Substitutions in an antibody Fv designed against a Negativicutes histidine kinase

The target was a histidine kinase from Negativicutes, and the sequence used may represent a single domain. The site was largely helical, with an intervening loop, and presented aliphatic and aromatic side chains among charged and polar ones.

Target sequence: MENEKQNIINGKEQEIINLTNDLTSPVSAIGDYKIIKCYEAALLGKNDMPYDVNGLVEQRQAVRDKINALQAEVKALRAEAQAE

Starting Fv: VH: QVQLVQSGAEVKKPGASVKVSCKASGYISAMDVANWVRQATGQGLEWMGWMYMDLDATGYAQKFQGRVTMTRNTSISTAYMELSSLRSEDTAVYYCARVYTTVSRGQNILRMVWGQGTTVTVSS VL: QSVLTQPPSVSAAPGQKVTISCSGSSSLFDKGAVYWYQQLPGTAPKLLIYSNNKRSSGIPDRFSGSKSGTSATLGITGLQTGDEADYYCGTADPSSNSGWVFGGGTKLTVL

Modelled complex:
Amino acid sequence: MENEKQNIINGKEQEIINLTNDLTSPVSAIGDYKIIKCYEAALLGKNDMPYDVNGLVEQRQAVRDKINALQAEVKALRAEAQAE
Amino acid sequence: QVQLVQSGAEVKKPGASVKVSCKASGYISAMDVANWVRQATGQGLEWMGWMYMDLDATGYAQKFQGRVTMTRNTSISTAYMELSSLRSEDTAVYYCARVYTTVSRGQNILRMVWGQGTTVTVSS
Amino acid sequence: QSVLTQPPSVSAAPGQKVTISCSGSSSLFDKGAVYWYQQLPGTAPKLLIYSNNKRSSGIPDRFSGSKSGTSATLGITGLQTGDEADYYCGTADPSSNSGWVFGGGTKLTVL
Repeated sequence: MENEKQNIINGKEQEIINLTNDLTSPVSAIGDYKIIKCYEAALLGKNDMPYDVNGLVEQRQAVRDKINALQAEVKALRAEAQAE
Repeated sequence: QVQLVQSGAEVKKPGASVKVSCKASGYISAMDVANWVRQATGQGLEWMGWMYMDLDATGYAQKFQGRVTMTRNTSISTAYMELSSLRSEDTAVYYCARVYTTVSRGQNILRMVWGQGTTVTVSS
Repeated sequence: QSVLTQPPSVSAAPGQKVTISCSGSSSLFDKGAVYWYQQLPGTAPKLLIYSNNKRSSGIPDRFSGSKSGTSATLGITGLQTGDEADYYCGTADPSSNSGWVFGGGTKLTVL
């Protein structure tokens, strides 16, 4: 039972790491660097964005929402394990 | 459409810290970046730094590097600026400004909204 | 001391045209777009012009901006007493690594 909960926690934490890498990796299709490049272009008055800003923001928000949900699930599972 | 509400006036002693908040009411669609700008009485605008609301990245003006920390809480659309080791010359009005884009007919349009300002007084 | 230079004041009569200049180094203006801000007395600043010549939402077309070489210009035609304010230019500062810089400001007086 504790080993089963710990295995579930470990799996969720690994998924959080993978999703976080999707946001931060310099080679990710939705990485931080693309948002930064779009902002730099906007500040410089360029009409052309180097990436699809709306698509990036939408996909990144979905990833952040999933990370937040997984973090809440891990927190709840750890609280259950301590109460036992 | 978007409005920014900043936290209230602060009176501090030299050596203290102050943390100013900037909450957006309404939806901000893309590339939301919080800028912090201060203005001493009778003086011009002084840029302090910026904070990307979608990611944990900041850029600080060299003058404030080491004394300023900018953070955010995306769940309540709030940016924060904390200035430490306060001196009398830090007495100023502190503004936040959120720079973002909206999409209109497939084009990204830059928007900028300013908060009402937060007066910080540093007196001994 | 600002790296963007503005005249400290300008004045003109209602209905006339006024221009406010903003001078910067080539290193600033080759890479940065110029922004213009209006600050009415006792209020927060507001963005007038972004990306050299694009008007912010709700700004009437009697406000215009341009940039050429090491100089940028804010133009205001049909001057109104309500235009009396401080005007700032701003741009990205590559020497400060993602930084921003404002001009010293210009007080516009409407006679």

Residues were numbered sequentially along each chain, without an antibody numbering scheme. All structures and effects came from computational prediction, and none was confirmed by experiment.

In the starting model, heavy-chain Met31, Val33, Trp50, Tyr52 and Val99 gathered around target Tyr39. Heavy-chain Leu55 lay against target Asp32, Ile35 and Ile36, and heavy-chain Asp54 formed a salt bridge with target Arg64. Light-chain Tyr35 hydrogen-bonded to the backbone of target Leu43, and light-chain Lys54 to target Asn47. Each variant was made from, and compared with, the best design up to that point, termed the incumbent.

(1) Light-chain S98L, in CDR-L3, made predicted binding much stronger, and the variant became the incumbent. Serine had made no consistent contact, whereas leucine lay against target Glu40, Leu43 and Leu44. Light-chain Ala92 also came into contact with target Leu43. The larger, nonpolar side chain probably covered a hydrophobic patch of helix that serine had left exposed.

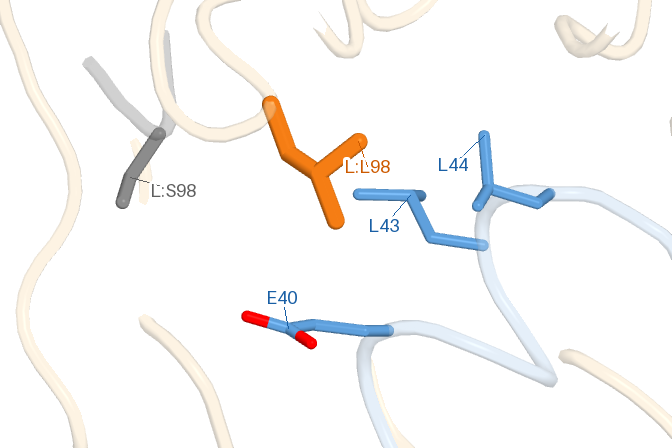
Light-chain S98L with target Glu40, Leu43 and Leu44; close-ups show the old side chain in gray, the new one in orange and target residues in blue. Only one of the repeated predictions is pictured each time, with dashes for its possible hydrogen bonds; the description keeps to bonds found in a majority of the models.

(2) Heavy-chain V99E, in CDR-H3, gave a far poorer predicted binder and was discarded. Like valine, glutamate touched target Tyr39, and it added a hydrogen bond to that residue, while heavy-chain Leu110 lost contact with target Leu43. The hydrogen bond presumably could not repay the cost of stripping water from a carboxylate in the largely nonpolar surroundings of the tyrosine.

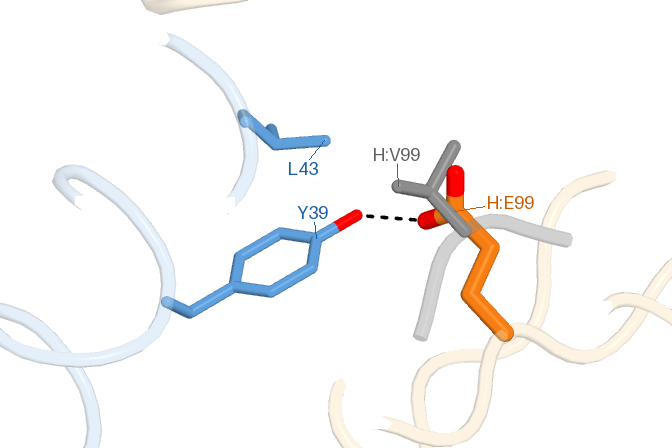
Heavy-chain V99E with target Tyr39 and Leu43.

(3) Light-chain A33V, in CDR-L1, left predicted binding essentially unchanged, so alanine stayed. Both side chains rested against target Leu44; elsewhere, heavy-chain Val103 parted from target Asn54. Alanine apparently already supplied the useful contact, and the extra bulk of valine found no further partner.

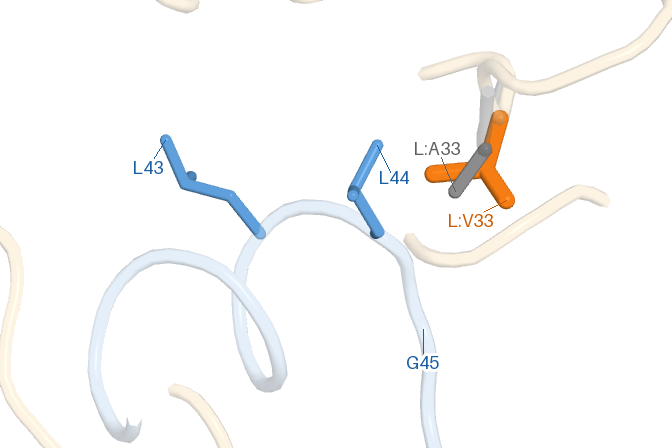
Light-chain A33V beside target Leu43, Leu44 and Gly45.

(4) Light-chain Y35W, also in CDR-L1, was expected neither to help nor to hurt and was not adopted. Tryptophan preserved the packing against target Leu43 but gave up the hydrogen bond that tyrosine had made to its backbone. Heavy-chain Leu110 also lost contact with that leucine. Either the hydrogen bond contributed little or the larger ring compensated for it.

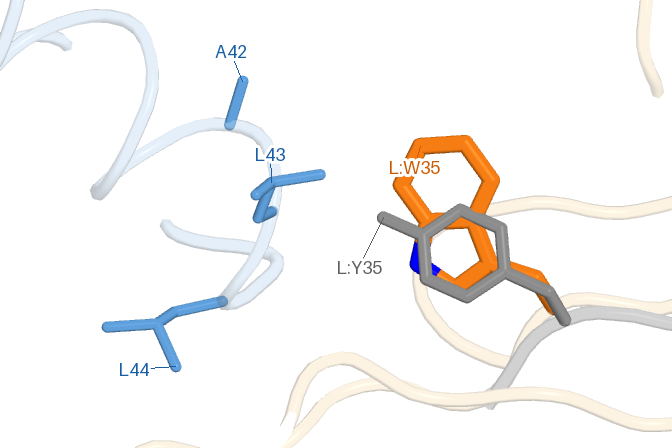
Light-chain Y35W with target Ala42, Leu43 and Leu44.

(5) With heavy-chain Y52L, in CDR-H2, the Fv was predicted to bind more weakly, and the incumbent stood. Tyrosine had spanned target Ile35, Ile36 and Tyr39, but leucine reached only the isoleucines. Among other shifts, heavy-chain Trp50 replaced heavy-chain Leu55 against target Ile36, and light-chain Leu98 exchanged target Leu43 for Tyr39. Hydrophobicity alone seemed insufficient here, with the reach and flat face of the ring likely to matter.

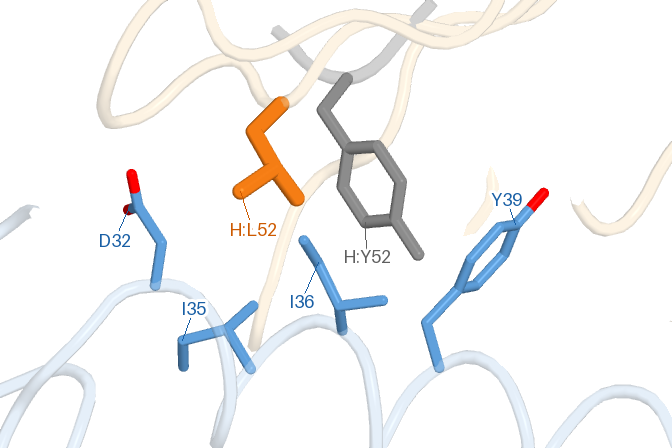
Heavy-chain Y52L with target Asp32, Ile35, Ile36 and Tyr39.

(6) Light-chain W100N, in CDR-L3, reduced predicted binding and was set aside. Tryptophan had only grazed target Leu43, and asparagine made no lasting contact. Light-chain Ser51 and Lys54 gained hydrogen bonds to the backbone of target Gly45, but light-chain Leu98 lost target Leu44 and heavy-chain Val103 lost target Asn54. Given its marginal direct contact, the indole may have acted by supporting neighbouring binder residues.

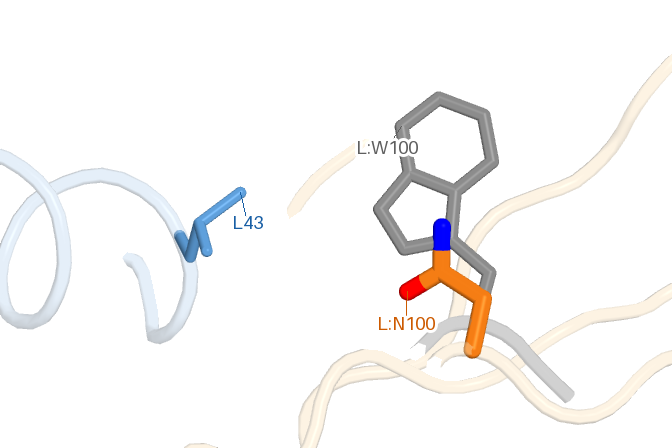
Light-chain W100N near target Leu43.

(7) Heavy-chain N108V, in CDR-H3, improved predicted binding and was carried forward. Valine lay against target Met49, as asparagine had. Contacts appeared between heavy-chain Met31 and target Val57 and between heavy-chain Thr101 and target Ala42, while heavy-chain Val103 moved from target Asn54 to Val53. A nonpolar side chain plausibly suited the methionine better than an amide did, and may have helped the loop settle against the target.

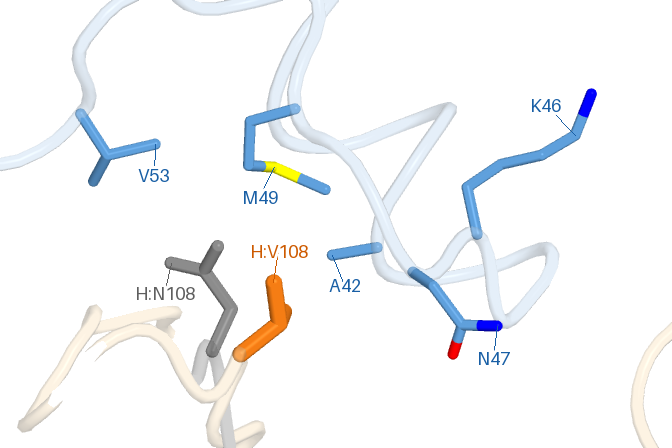
Heavy-chain N108V with target Ala42, Lys46, Asn47, Met49 and Val53.

(8) Heavy-chain A57V, in CDR-H2, was expected to hurt binding, and alanine was retained. Neither side chain did more than brush target Ile36. Heavy-chain Asp54 lost its salt bridge and backbone hydrogen bond to target Arg64, heavy-chain Met31 lost target Val57, and heavy-chain Val103 regained target Asn54. The branched residue may have disturbed the loop, although the contacts did not establish the cause.

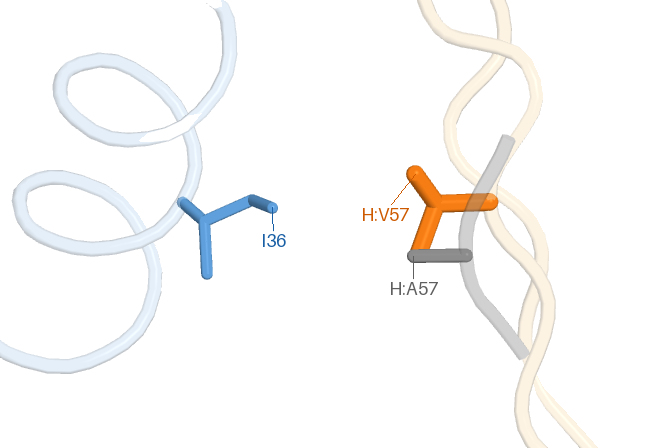
Heavy-chain A57V near target Ile36.

(9) For heavy-chain Y52R, predicted binding was much weaker, and the variant was rejected. The packing of tyrosine against target Ile35, Ile36 and Tyr39 gave way to glancing contact with Ile36 and Tyr39. Heavy-chain Asp54 again lost its bonds to target Arg64, and heavy-chain Met31 lost target Val57; gains elsewhere, such as heavy-chain Val108 against target Val53, did not compensate. A flexible, charged side chain was probably ill suited to this hydrophobic surface.

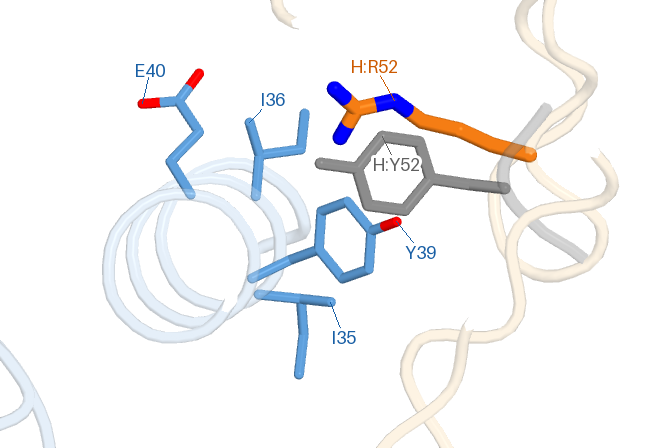
Heavy-chain Y52R with target Ile35, Ile36, Tyr39 and Glu40.

(10) Light-chain N97Q, in CDR-L3, produced a comparable predicted binder and did not displace the incumbent. Asparagine had been at the limit of contact with target Glu40, and the longer amide found no stable partner, suggesting a peripheral position. The bonds from heavy-chain Asp54 to target Arg64 disappeared here too, this time without an evident penalty.

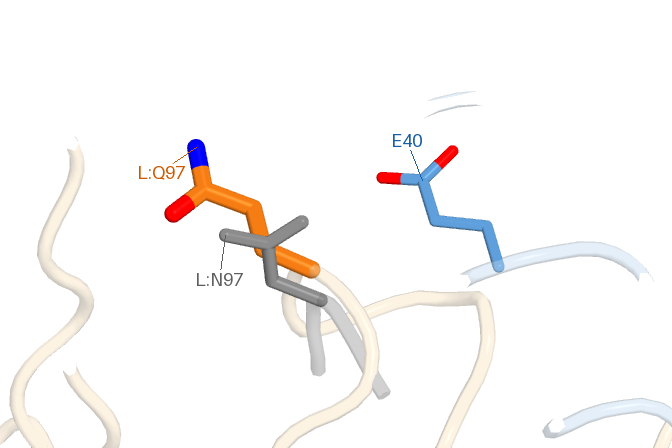
Light-chain N97Q near target Glu40.

(11) After heavy-chain D54S, in CDR-H2, predicted binding was about the same, and aspartate was kept. It had formed salt bridges with target Arg60 and Arg64 and a backbone hydrogen bond to the latter, whereas serine scarcely reached either. Heavy-chain Met31 and Thr101 also lost target Val57 and Ala42, respectively. The ion pairs appeared to offer little net benefit, perhaps because water competed well for these charges.

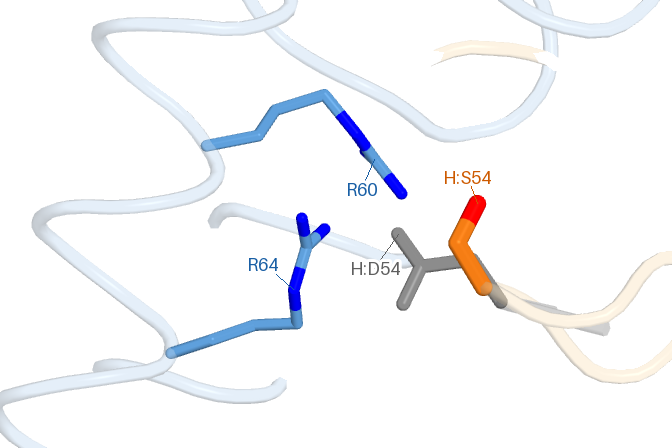
Heavy-chain D54S with target Arg60 and Arg64.

(12) The variant bearing heavy-chain M31I, in CDR-H1, was predicted to bind more tightly and became the incumbent. Methionine had touched target Ile35, Cys38, Tyr39, Val53 and Val57, of which isoleucine kept Ile35, Tyr39 and Val53. Heavy-chain Ala30 and Thr101 lost target Val57 and Ala42, respectively, and heavy-chain Asp54 traded its backbone hydrogen bond to target Arg64 for packing. The contacts alone did not explain the gain; the less flexible isoleucine may have fitted the hydrophobic surface at a lower conformational cost.

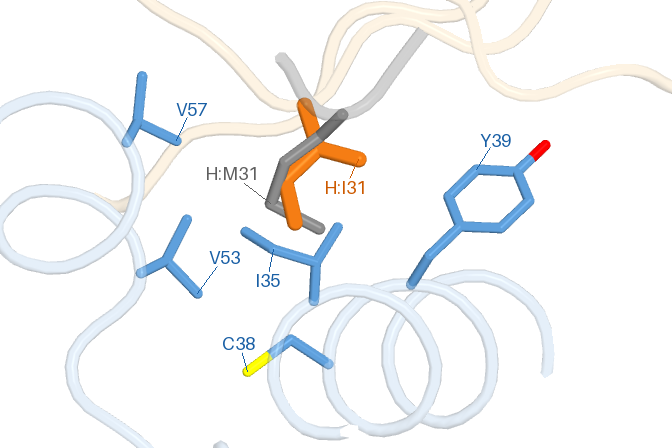
Heavy-chain M31I with target Ile35, Cys38, Tyr39, Val53 and Val57.

(13) Heavy-chain A30Y, at the adjacent position, yielded a poorer predicted binder and was dropped. Despite its size, tyrosine only skimmed target Val57, as alanine had. Heavy-chain Asp54 lost its salt bridge to target Arg64, but that loss had been tolerated in earlier variants. The cause was therefore unclear, although the loop may have accommodated the ring badly.

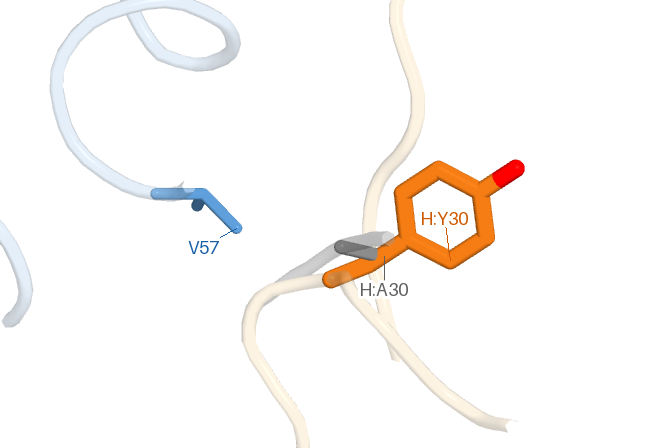
Heavy-chain A30Y near target Val57.

(14) Heavy-chain T102G, in CDR-H3, had no appreciable effect on predicted binding and was not retained. Threonine had lightly touched target Val53 and Asn54, and glycine was similarly marginal to these and to target Met49. Heavy-chain Ile31 gained target Cys38, and heavy-chain Thr101 regained target Ala42. The side chain at position 102 thus seemed dispensable.

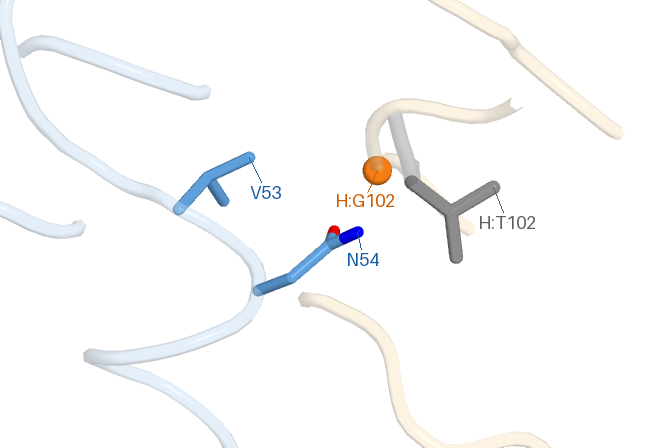
Heavy-chain T102G with target Val53 and Asn54.

(15) With heavy-chain S29T, in CDR-H1, predicted binding stayed level, and the incumbent remained. Threonine packed against target Val57, which serine had only grazed, and light-chain Trp100 came to rest against target Leu43. The additional methyl group presumably buried too little surface to matter.

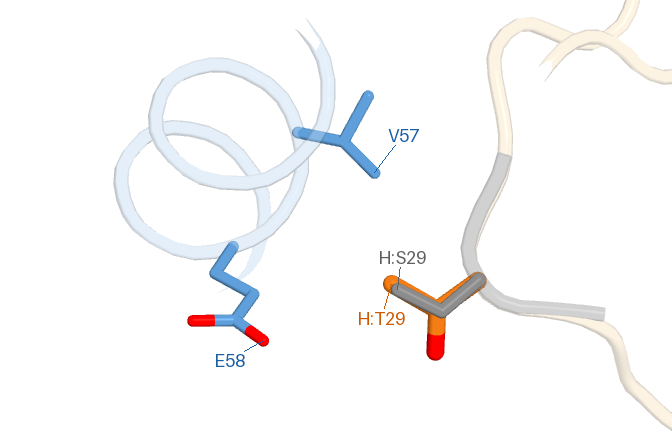
Heavy-chain S29T beside target Val57 and Glu58.

(16) Heavy-chain Y52L, now in a background containing heavy-chain Ile31 and Val108, again weakened predicted binding and was discarded. Leucine held target Ile35 but lost the contacts of tyrosine with target Ile36 and Tyr39. Heavy-chain Ile31 also lost target Tyr39, and heavy-chain Leu55 lost target Ile35 and Ile36. New interactions, including a hydrogen bond from heavy-chain Asn35 to target Tyr39, did not make up the difference. The ring appeared both to cover the target helix and to organize the packing around it.

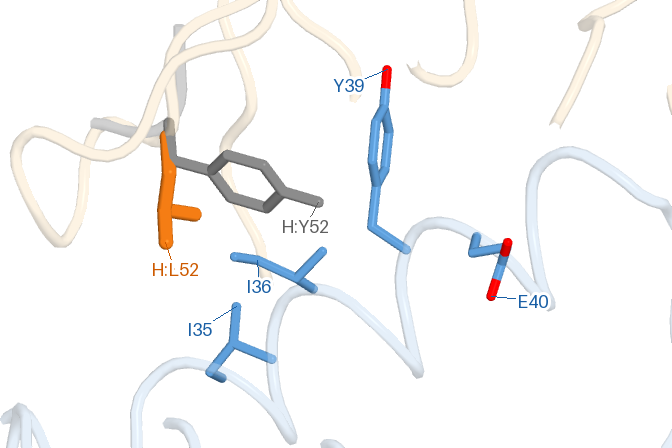
Heavy-chain Y52L with target Ile35, Ile36, Tyr39 and Glu40.

(17) Heavy-chain S29D left predicted binding practically unaltered, and serine was kept. Aspartate, like serine, made only faint contact with target Val57. Together with the threonine variant, this suggested an edge position tolerant of small polar or acidic residues.

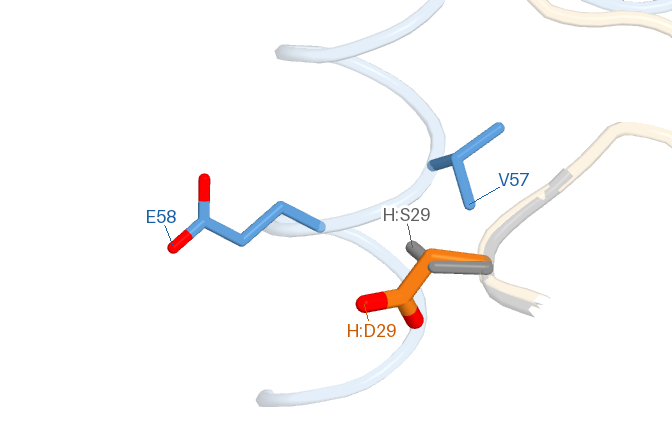
Heavy-chain S29D beside target Val57 and Glu58.

The best design overall was variant 12, which combined light-chain S98L with heavy-chain N108V and M31I. It was a far better predicted binder than the starting Fv, and its interface was modelled with confidence.

Final Fv: VH: QVQLVQSGAEVKKPGASVKVSCKASGYISAIDVANWVRQATGQGLEWMGWMYMDLDATGYAQKFQGRVTMTRNTSISTAYMELSSLRSEDTAVYYCARVYTTVSRGQVILRMVWGQGTTVTVSS VL: QSVLTQPPSVSAAPGQKVTISCSGSSSLFDKGAVYWYQQLPGTAPKLLIYSNNKRSSGIPDRFSGSKSGTSATLGITGLQTGDEADYYCGTADPSSNLGWVFGGGTKLTVL

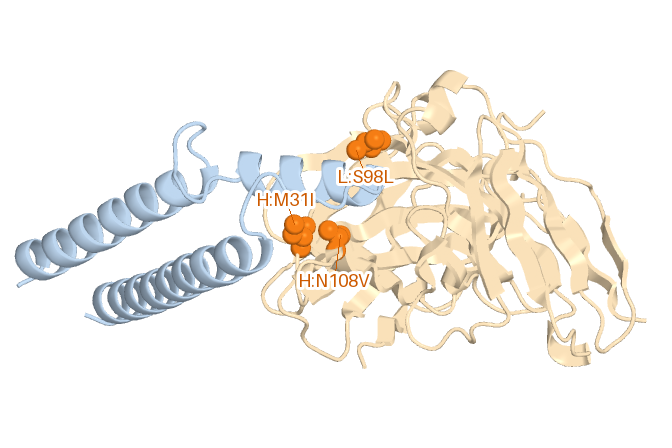
The whole final complex, with the target in pale blue, the binder in pale orange and side chains that differ from the start as orange spheres.

Taken together, the predictions favored nonpolar coverage of target Ile35, Ile36, Tyr39, Leu43, Leu44, Met49 and Val53. Around target Tyr39, they preferred an aromatic residue at heavy-chain position 52 and branched aliphatic residues at heavy-chain positions 31 and 99, with heavy-chain Val33 and Leu55 completing the modelled packing along that helix. They also favored leucine at light-chain position 98, over target Leu43 and Leu44, and valine at heavy-chain position 108, against target Met49. Either tyrosine or tryptophan served at light-chain position 35, and light-chain Trp100 was preferred to asparagine despite little direct contact.

The changes to avoid, according to the predictions, were above all charges beside target Tyr39, as with glutamate at heavy-chain position 99 or arginine at 52. Leucine in place of heavy-chain Tyr52 was also expected to hurt, as were the bulkier replacements for heavy-chain Ala30 and Ala57. The salt bridges to target Arg60 and Arg64 appeared dispensable, and the substitutions at heavy-chain positions 29 and 102 and light-chain positions 33 and 97 made little predicted difference.